Changing a nanobody against glutaredoxin

The target is glutaredoxin from a Chloroflexota bacterium.

Target sequence: MAETPELVLWVKSECSACERARELMASLSAAMQFEWSTDEGEYGDSVPVVATADGQVLAEAPIVASELVDAILALNPPD

Starting nanobody, numbered sequentially along the chain: QVQLVETGGGLVQAGGSLRLSCAASGNTFILILMGWFRQAPGKQRELVAAISLYGRTKYADSVKGRFTISRDNTKGSVYLQMNSLKPEDTAVYYCAALAESPDDDVYAYWGRGTQVTVSS

A model of the two together, with the target as the first chain:
Amino acid sequence: MAETPELVLWVKSECSACERARELMASLSAAMQFEWSTDEGEYGDSVPVVATADGQVLAEAPIVASELVDAILALNPPD
Amino acid sequence: QVQLVETGGGLVQAGGSLRLSCAASGNTFILILMGWFRQAPGKQRELVAAISLYGRTKYADSVKGRFTISRDNTKGSVYLQMNSLKPEDTAVYYCAALAESPDDDVYAYWGRGTQVTVSS
Repeated sequence: MAETPELVLWVKSECSACERARELMASLSAAMQFEWSTDEGEYGDSVPVVATADGQVLAEAPIVASELVDAILALNPPD
Repeated sequence: QVQLVETGGGLVQAGGSLRLSCAASGNTFILILMGWFRQAPGKQRELVAAISLYGRTKYADSVKGRFTISRDNTKGSVYLQMNSLKPEDTAVYYCAALAESPDDDVYAYWGRGTQVTVSS
């Protein structure tokens, strides 16, 4: 997926849902070829949250892979 | 565990049309994304079109307006209608899918490819 903006997975410590989300992002980024990183300090107890670097939320807990993939495709709208 | 089989390739004159089909078989994984890639000799494989489980589509700029991707979620099939074909569309076309296992792991699967040749 060329031209996908960098995505951020927002997490917190001792969060099993965040660990599952990290695994999902690793799998998706390899297959869909987007850049991503993790960060903490936003969204509080709503984590895990997947957002663009400029703050557009794509998914929040509970994260569903099919919905997240659909949202990532939407970042590059049809020409 | 998911097998993808392409059909519908062949030789066609410029300006003509082809319809590619790809059927998935082999297990109960959910195909959360399906699509078509192509590779011409001496070039890297490139995305042609993708379609999500919910019907959202994405197209390469070079095929926009000429190609249409669709899927049948009941059959696990994806289709590519290719109209107004040009010689630069000549390539091997590969079906691809992202499949989600019951354990929420996601895997990529690829078909063997089907040759499309567009002559002038």

All structures and outcomes here are computed predictions, and none has been measured in an experiment.

1. Problem: Binder Tyr59 in CDR2 has no stable contact, while Leu98 in CDR3 rests on target Ala31 and Met32. Estimate whether Y59W/L98G improves, impairs or maintains binding. Solution: It likely impairs binding severely, so the starting design remains our template. Trp59 reaches target Pro78, but Gly98 holds nothing, the pose shifts, and binder Arg56 loses its hydrogen bond to the backbone of target Asp70. Stripping leucine from a nonpolar patch is a plausible cause.

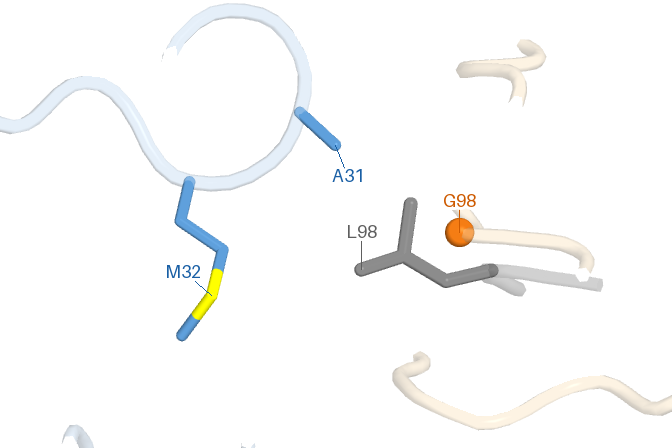
L98G beside target Ala31 and Met32, with the old side chain gray, the new residue orange and target residues blue. These views use one predicted model apiece and draw its polar contacts as dashes; the text follows the consensus of the predictions, so the two can differ.

2. Problem: Binder Arg56 in CDR2 forms a salt bridge and a hydrogen bond with target Asp70 and lies against Leu73 and Ala74. Binder Val106 in CDR3 touches target Leu24. Does R56F/V106M compromise binding? Solution: Yes, predicted binding is badly compromised, and the template stays. The mutant has no reliable pose. Phenylalanine cannot pair with aspartate as arginine does, but either change could be responsible.

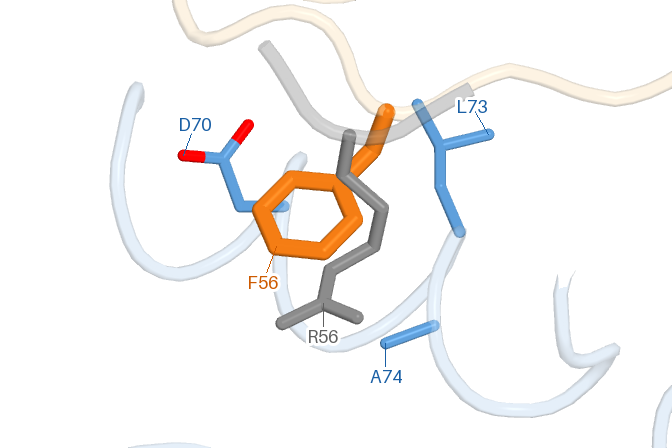
R56F with target Asp70, Leu73 and Ala74.

3. Problem: Binder Leu33 in CDR1 meets target Met32, Val69 and Leu73. Binder Ser52 hydrogen-bonds to target Asp70, and binder Leu98 covers target Ala31 and Met32. Does L33I/S52I/L98M reduce affinity? Solution: Yes, predicted affinity falls sharply, and we keep the template. No dependable pose emerges. Isoleucine at 52 may crowd Asp70 while offering it no hydroxyl, though that change is not isolated.

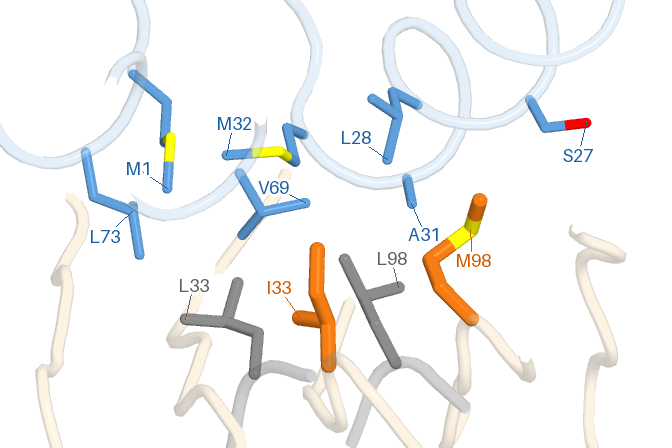
L33I and L98M near target Ala31, Met32, Val69 and Leu73.

4. Problem: Binder Leu33 sits on target Met32, Val69 and Leu73, while binder Tyr107 has no lasting contact. What does L33A/Y107N do to the strength of the complex? Solution: It is predicted to strengthen it, and this mutant becomes the template. Ala33 only grazes target Val69, and Asn107 has no steady partner. Elsewhere, binder Ala50 and Leu98 gain target Leu73 and Val69 respectively, and the backbone of binder Val106 hydrogen-bonds to target Ser27. The benefit may come from neighbouring residues settling against the helices.

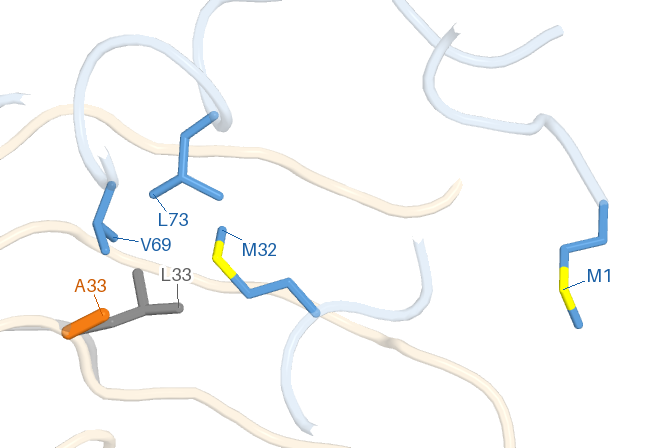
L33A near target Met32, Val69 and Leu73.

5. Problem: Binder Ala33 grazes target Val69, binder Asp104 has no stable contact, and binder Asp105 lies near the like charge of target Glu23. What is the binding outcome of A33F/D104G/D105Y? Solution: A predicted improvement, and all three changes enter the template. Phe33 spans target Met32, Val69 and Leu73, while binder Tyr105 leans on target Arg20 and binder Gly104 brushes it. Filling the hydrophobic patch and easing charge repulsion may both help.

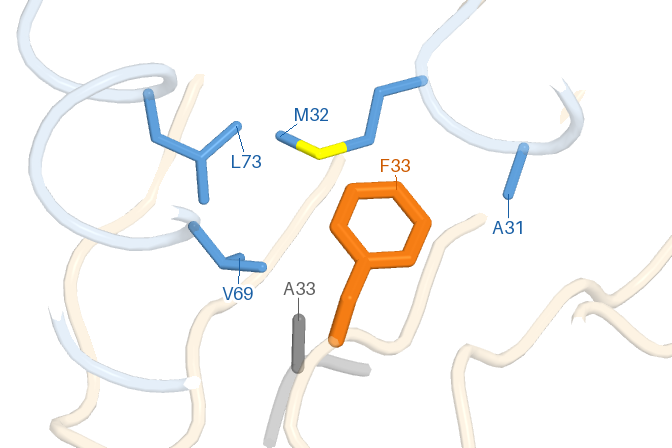
A33F among target Ala31, Met32, Val69 and Leu73.

6. Problem: Binder Ser52 hydrogen-bonds to target Asp70. Binder Tyr54 hydrogen-bonds to target Ser66 and lies along Glu67 and Asp70. How does S52I/Y54H fare against the template? Solution: It is predicted to fare far worse and is dropped. Ile52 touches Asp70 without a hydrogen bond, His54 has no steady contact, and binder Arg56 loses its bond to the Asp70 backbone. A bulky nonpolar group beside a carboxylate is probably costly.

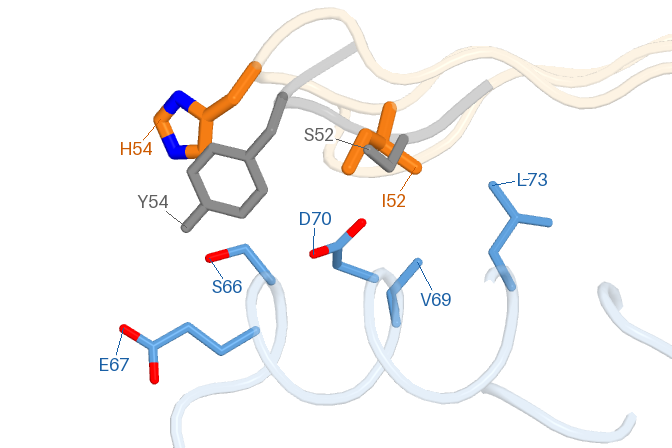
S52I and Y54H near target Ser66, Glu67 and Asp70.

7. Problem: In the binder's CDR3, Tyr105 rests on target Arg20 and Asn107 skims target Ser27. Estimate whether Y105K/N107G improves, impairs or maintains binding. Solution: It likely maintains binding, so the template stands. Lys105 just reaches target Glu23, and Gly107 still skims Ser27. Binder Lys58 bonds to the backbone of target Glu3, and binder Trp110 meets target Ala31 and Gln33. Either these gains offset the lost Arg20 contact or that contact matters little.

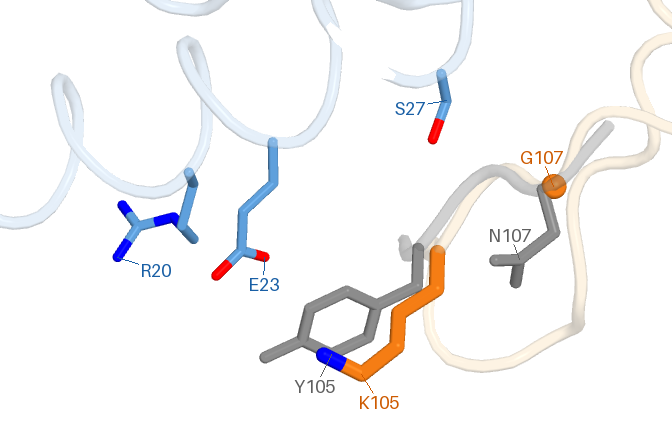
Y105K and N107G with target Arg20, Glu23 and Ser27.

8. Problem: Binder Ile32 touches target Ala65, Ser66 and Val69, and binder Phe33 covers target Met32, Val69 and Leu73. Does I32F/F33Y compromise binding? Solution: Yes, heavily in the prediction, and neither change is kept. Both residues retain their partners, and Tyr33 adds a hydrogen bond to the backbone of target Ala31, although binder Ala50 leaves target Leu73. The contacts do not explain so large a loss; crowding or burial of the hydroxyl might.

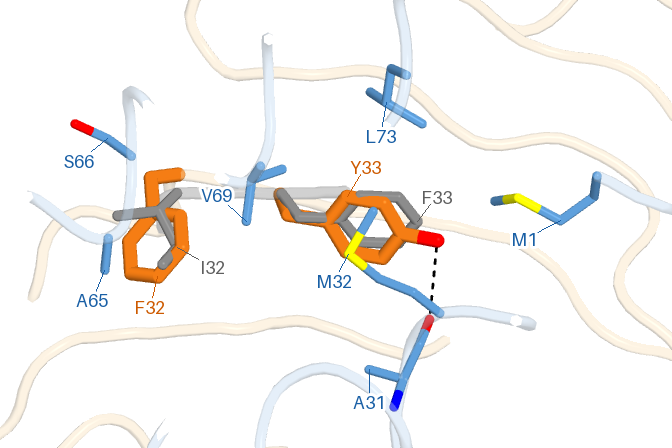
I32F and F33Y near target Ala31, Met32, Ala65, Ser66 and Val69.

9. Problem: Binder Tyr105 contacts target Arg20. Binder Val106 sits against target Leu24 and Ser27, bonding to the latter through its own backbone. Does Y105Q/V106L reduce affinity? Solution: Yes, predicted affinity decreases, and the template is unchanged. Gln105 finds no steady partner. Leu106 additionally reaches target Leu28 and Ala65 but lacks the backbone bond, and binder Asp61 comes near the like charge of target Glu3. The larger side chain may displace the loop.

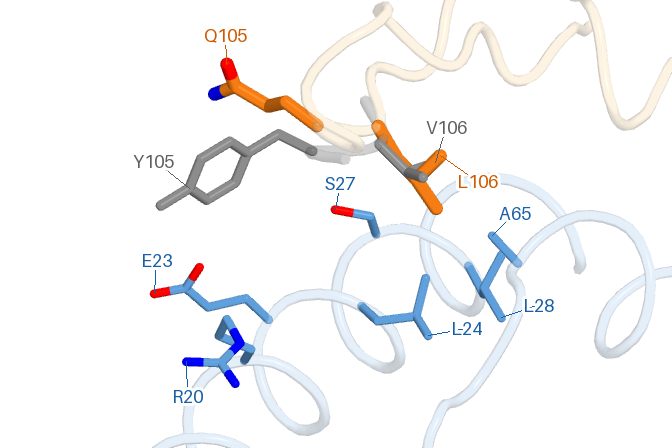
Y105Q and V106L with target Arg20, Leu24, Ser27, Leu28 and Ala65.

10. Problem: On the binder, Ser52 bonds to target Asp70, Gly104 brushes target Arg20, and Val106 engages target Leu24 and Ser27. What does S52L/G104M/V106S do to the strength of the complex? Solution: It greatly weakens the modelled complex and is set aside. The mutant cannot be placed with confidence. Plausibly, leucine is too bulky and greasy for Asp70 and serine too polar for Leu24.

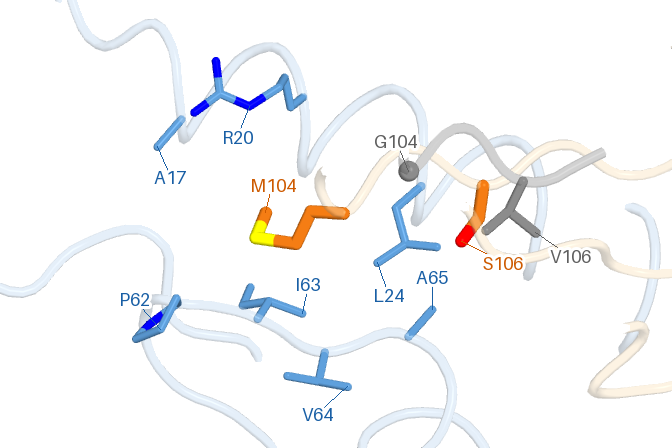
G104M and V106S with target Arg20, Leu24 and Ala65.

11. Problem: Binder Phe33 covers target Met32, Val69 and Leu73, while binder Arg56 pairs with target Asp70 and lies across Leu73 and Ala74. What is the binding outcome of F33L/R56G? Solution: A large predicted reduction, so the template holds. Leu33 keeps the same partners, but Gly56 hardly reaches Asp70 and Leu73, and binder Phe37, Ala50 and Leu98 each lose packing. Losing arginine's long, charged side chain is a likely cause, though Leu33 may contribute.

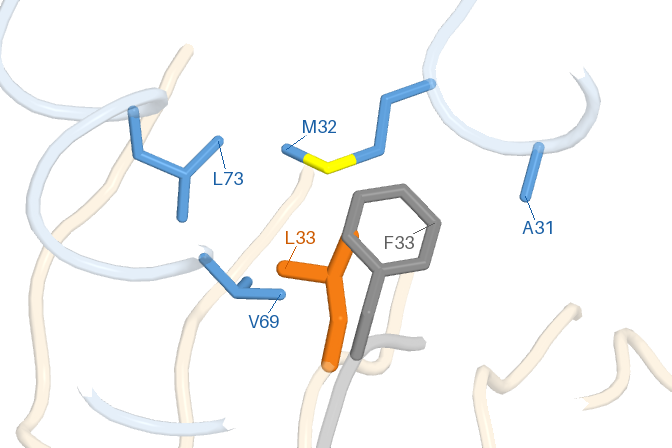
F33L near target Met32, Val69 and Leu73.

12. Problem: Binder Ile51 lightly touches target Leu73, and the backbone of binder Asp103 hydrogen-bonds to target Arg20. How does I51V/D103Y fare against the template? Solution: About equally in the prediction, and it is not adopted. Val51 keeps the light touch, while Tyr103 has no stable contact. The bond to Arg20 appears dispensable.

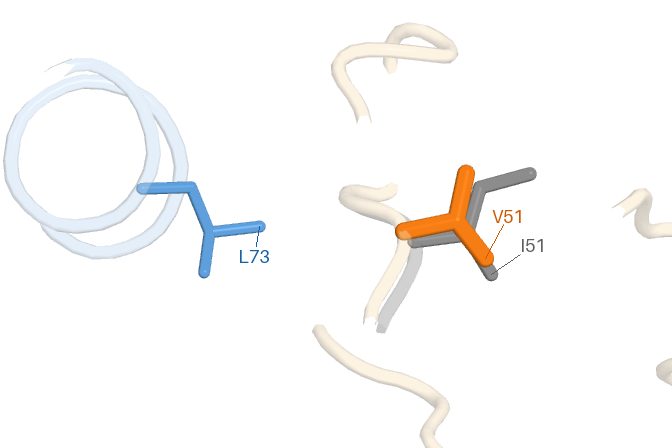
I51V beside target Leu73.

13. Problem: Binder Tyr54 engages target Ser66, Glu67 and Asp70, and binder Lys58 touches target Met1 and Leu73. Estimate whether Y54N/K58V improves, impairs or maintains binding. Solution: It likely maintains binding, and the template stays. Asn54 only grazes Asp70, Val58 meets target Leu73 and Asn76, and binder Arg56 loses its bond to the Asp70 backbone. Both that bond and the tyrosine seem expendable, which casts suspicion on Ile52 in mutant 6.

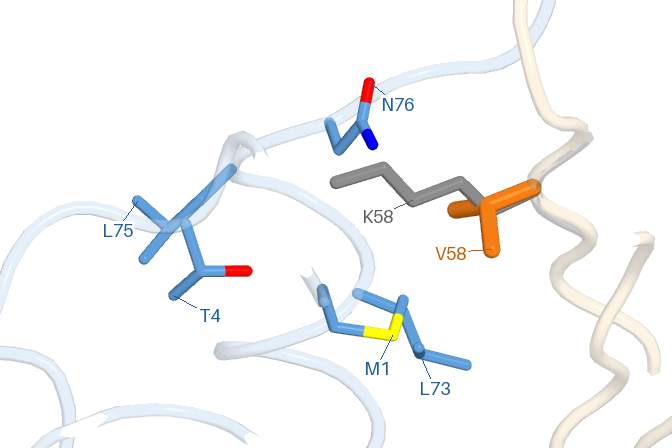
K58V with target Met1, Leu73 and Asn76.

14. Problem: Binder Tyr105 leans on target Arg20, and binder Asn107 is just within reach of target Ser27. Does Y105N/N107T compromise binding? Solution: No, predicted binding is about the same, and we retain the template. Neither new residue holds a steady contact, suggesting that the old contacts contribute little.

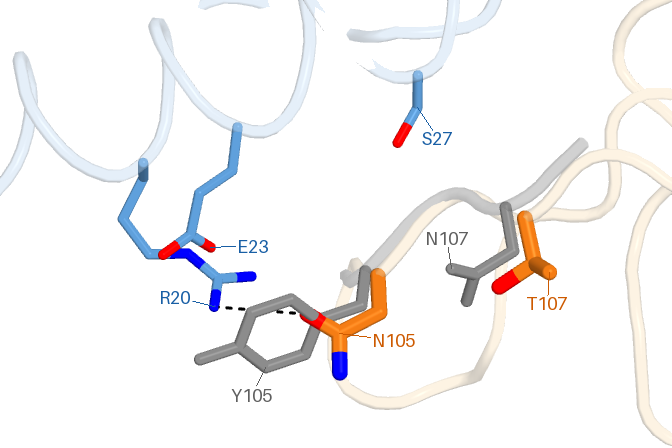
Y105N and N107T near target Arg20, Glu23 and Ser27.

15. Problem: Binder Phe33 spans target Met32, Val69 and Leu73, and binder Val106 meets target Leu24 and Ser27. Does F33V/V106Q reduce affinity? Solution: Yes, computed affinity drops steeply, and the mutant is discarded. Val33 misses Leu73, while Gln106 keeps Leu24 but loses Ser27 and the backbone bond. Since even alanine is tolerated at 33 in mutant 4, a long polar side chain beside Leu24 may be the greater problem.

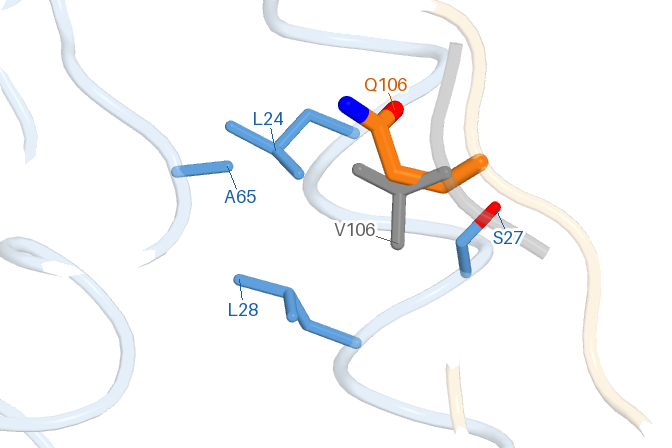
V106Q with target Leu24, Ser27, Leu28 and Ala65.

16. Problem: In the binder's CDR2, Ser52 bonds to target Asp70, Leu53 skims target Ser66, and Tyr54 engages target Ser66, Glu67 and Asp70. What does S52A/L53N/Y54I do to the strength of the complex? Solution: Nothing notable is predicted, so the template remains. Ala52 brushes target Val69, Asp70 and Leu73, Asn53 has no steady partner, and Ile54 rests on Asp70. Binder Trp110 gains a bond to the backbone of target Ala30, which may compensate. Small size at 52 seems to matter more than the hydroxyl.

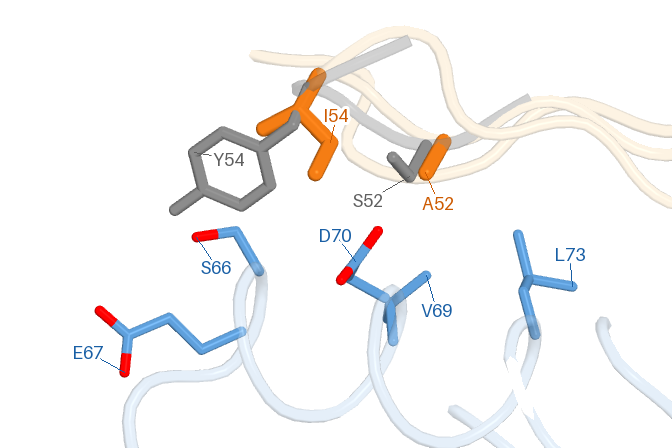
S52A and Y54I near target Ser66, Val69, Asp70 and Leu73.

17. Problem: Binder Tyr54 hydrogen-bonds to target Ser66 and lies along Glu67 and Asp70, while binder Thr57 has no stable contact. What is the binding outcome of Y54S/T57I? Solution: A predicted improvement, and both changes are kept. Ser54 hydrogen-bonds to Asp70, and Ile57 has no steady partner. Binder Phe33, Phe37 and Leu47 gain target Ala31, Met32 and Glu3 respectively, while binder Arg56 loses its bond to the Asp70 backbone. A second small donor probably suits the carboxylate, though Ile57 could act indirectly.

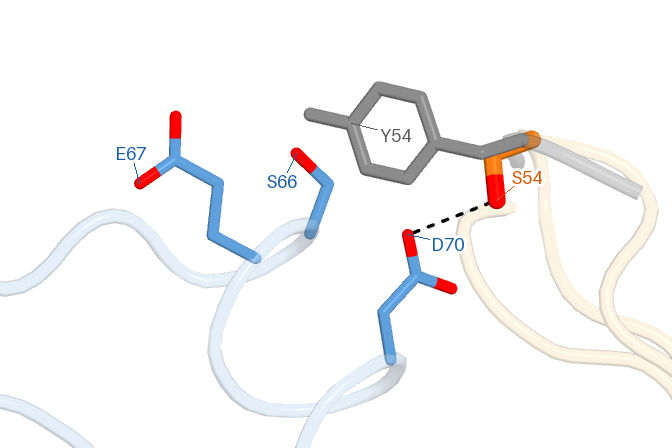
Y54S with target Ser66, Glu67 and Asp70.

Mutant 17 is the best design overall. It carries L33F/Y54S/T57I/D104G/D105Y/Y107N, has a confidently modelled interface, and is predicted to bind far better than the starting nanobody.

Final sequence: QVQLVETGGGLVQAGGSLRLSCAASGNTFILIFMGWFRQAPGKQRELVAAISLSGRIKYADSVKGRFTISRDNTKGSVYLQMNSLKPEDTAVYYCAALAESPDGYVNAYWGRGTQVTVSS

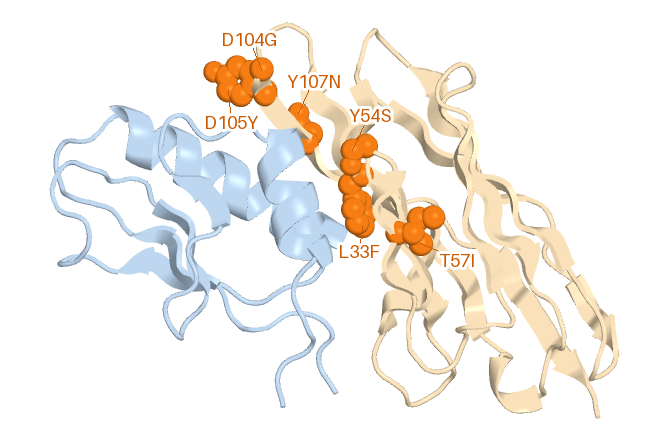
The final complex, with the target pale blue, the binder pale orange and side chains that differ from the start as orange spheres.

What does this target want from a binder? The predictions favor nonpolar cover for its helices. Binder Phe33 spans target Ala31, Met32, Val69 and Leu73, binder Ile32 meets target Ala65, Ser66 and Val69, and binder Leu98 covers target Leu28, Ala31 and Met32. The binder's framework residues Phe37 and Trp110 extend this surface to target Gln33. At binder position 106, they favor a compact valine that touches target Leu24 while its backbone bonds to Ser27.

Around target Asp70, the predictions favor small hydrogen-bond donors at binder positions 52 and 54, with Arg56 lying across target Asp70, Leu73 and Ala74. Binder positions 103, 105 and 107 appear permissive, although an acid at 105 risks repelling target Glu23.

The binder changes to avoid are bulk at 52, replacement of Arg56, glycine at 98, longer or polar side chains at 106, and the pair I32F/F33Y. Every mutant combines changes, so each of these preferences is an inference.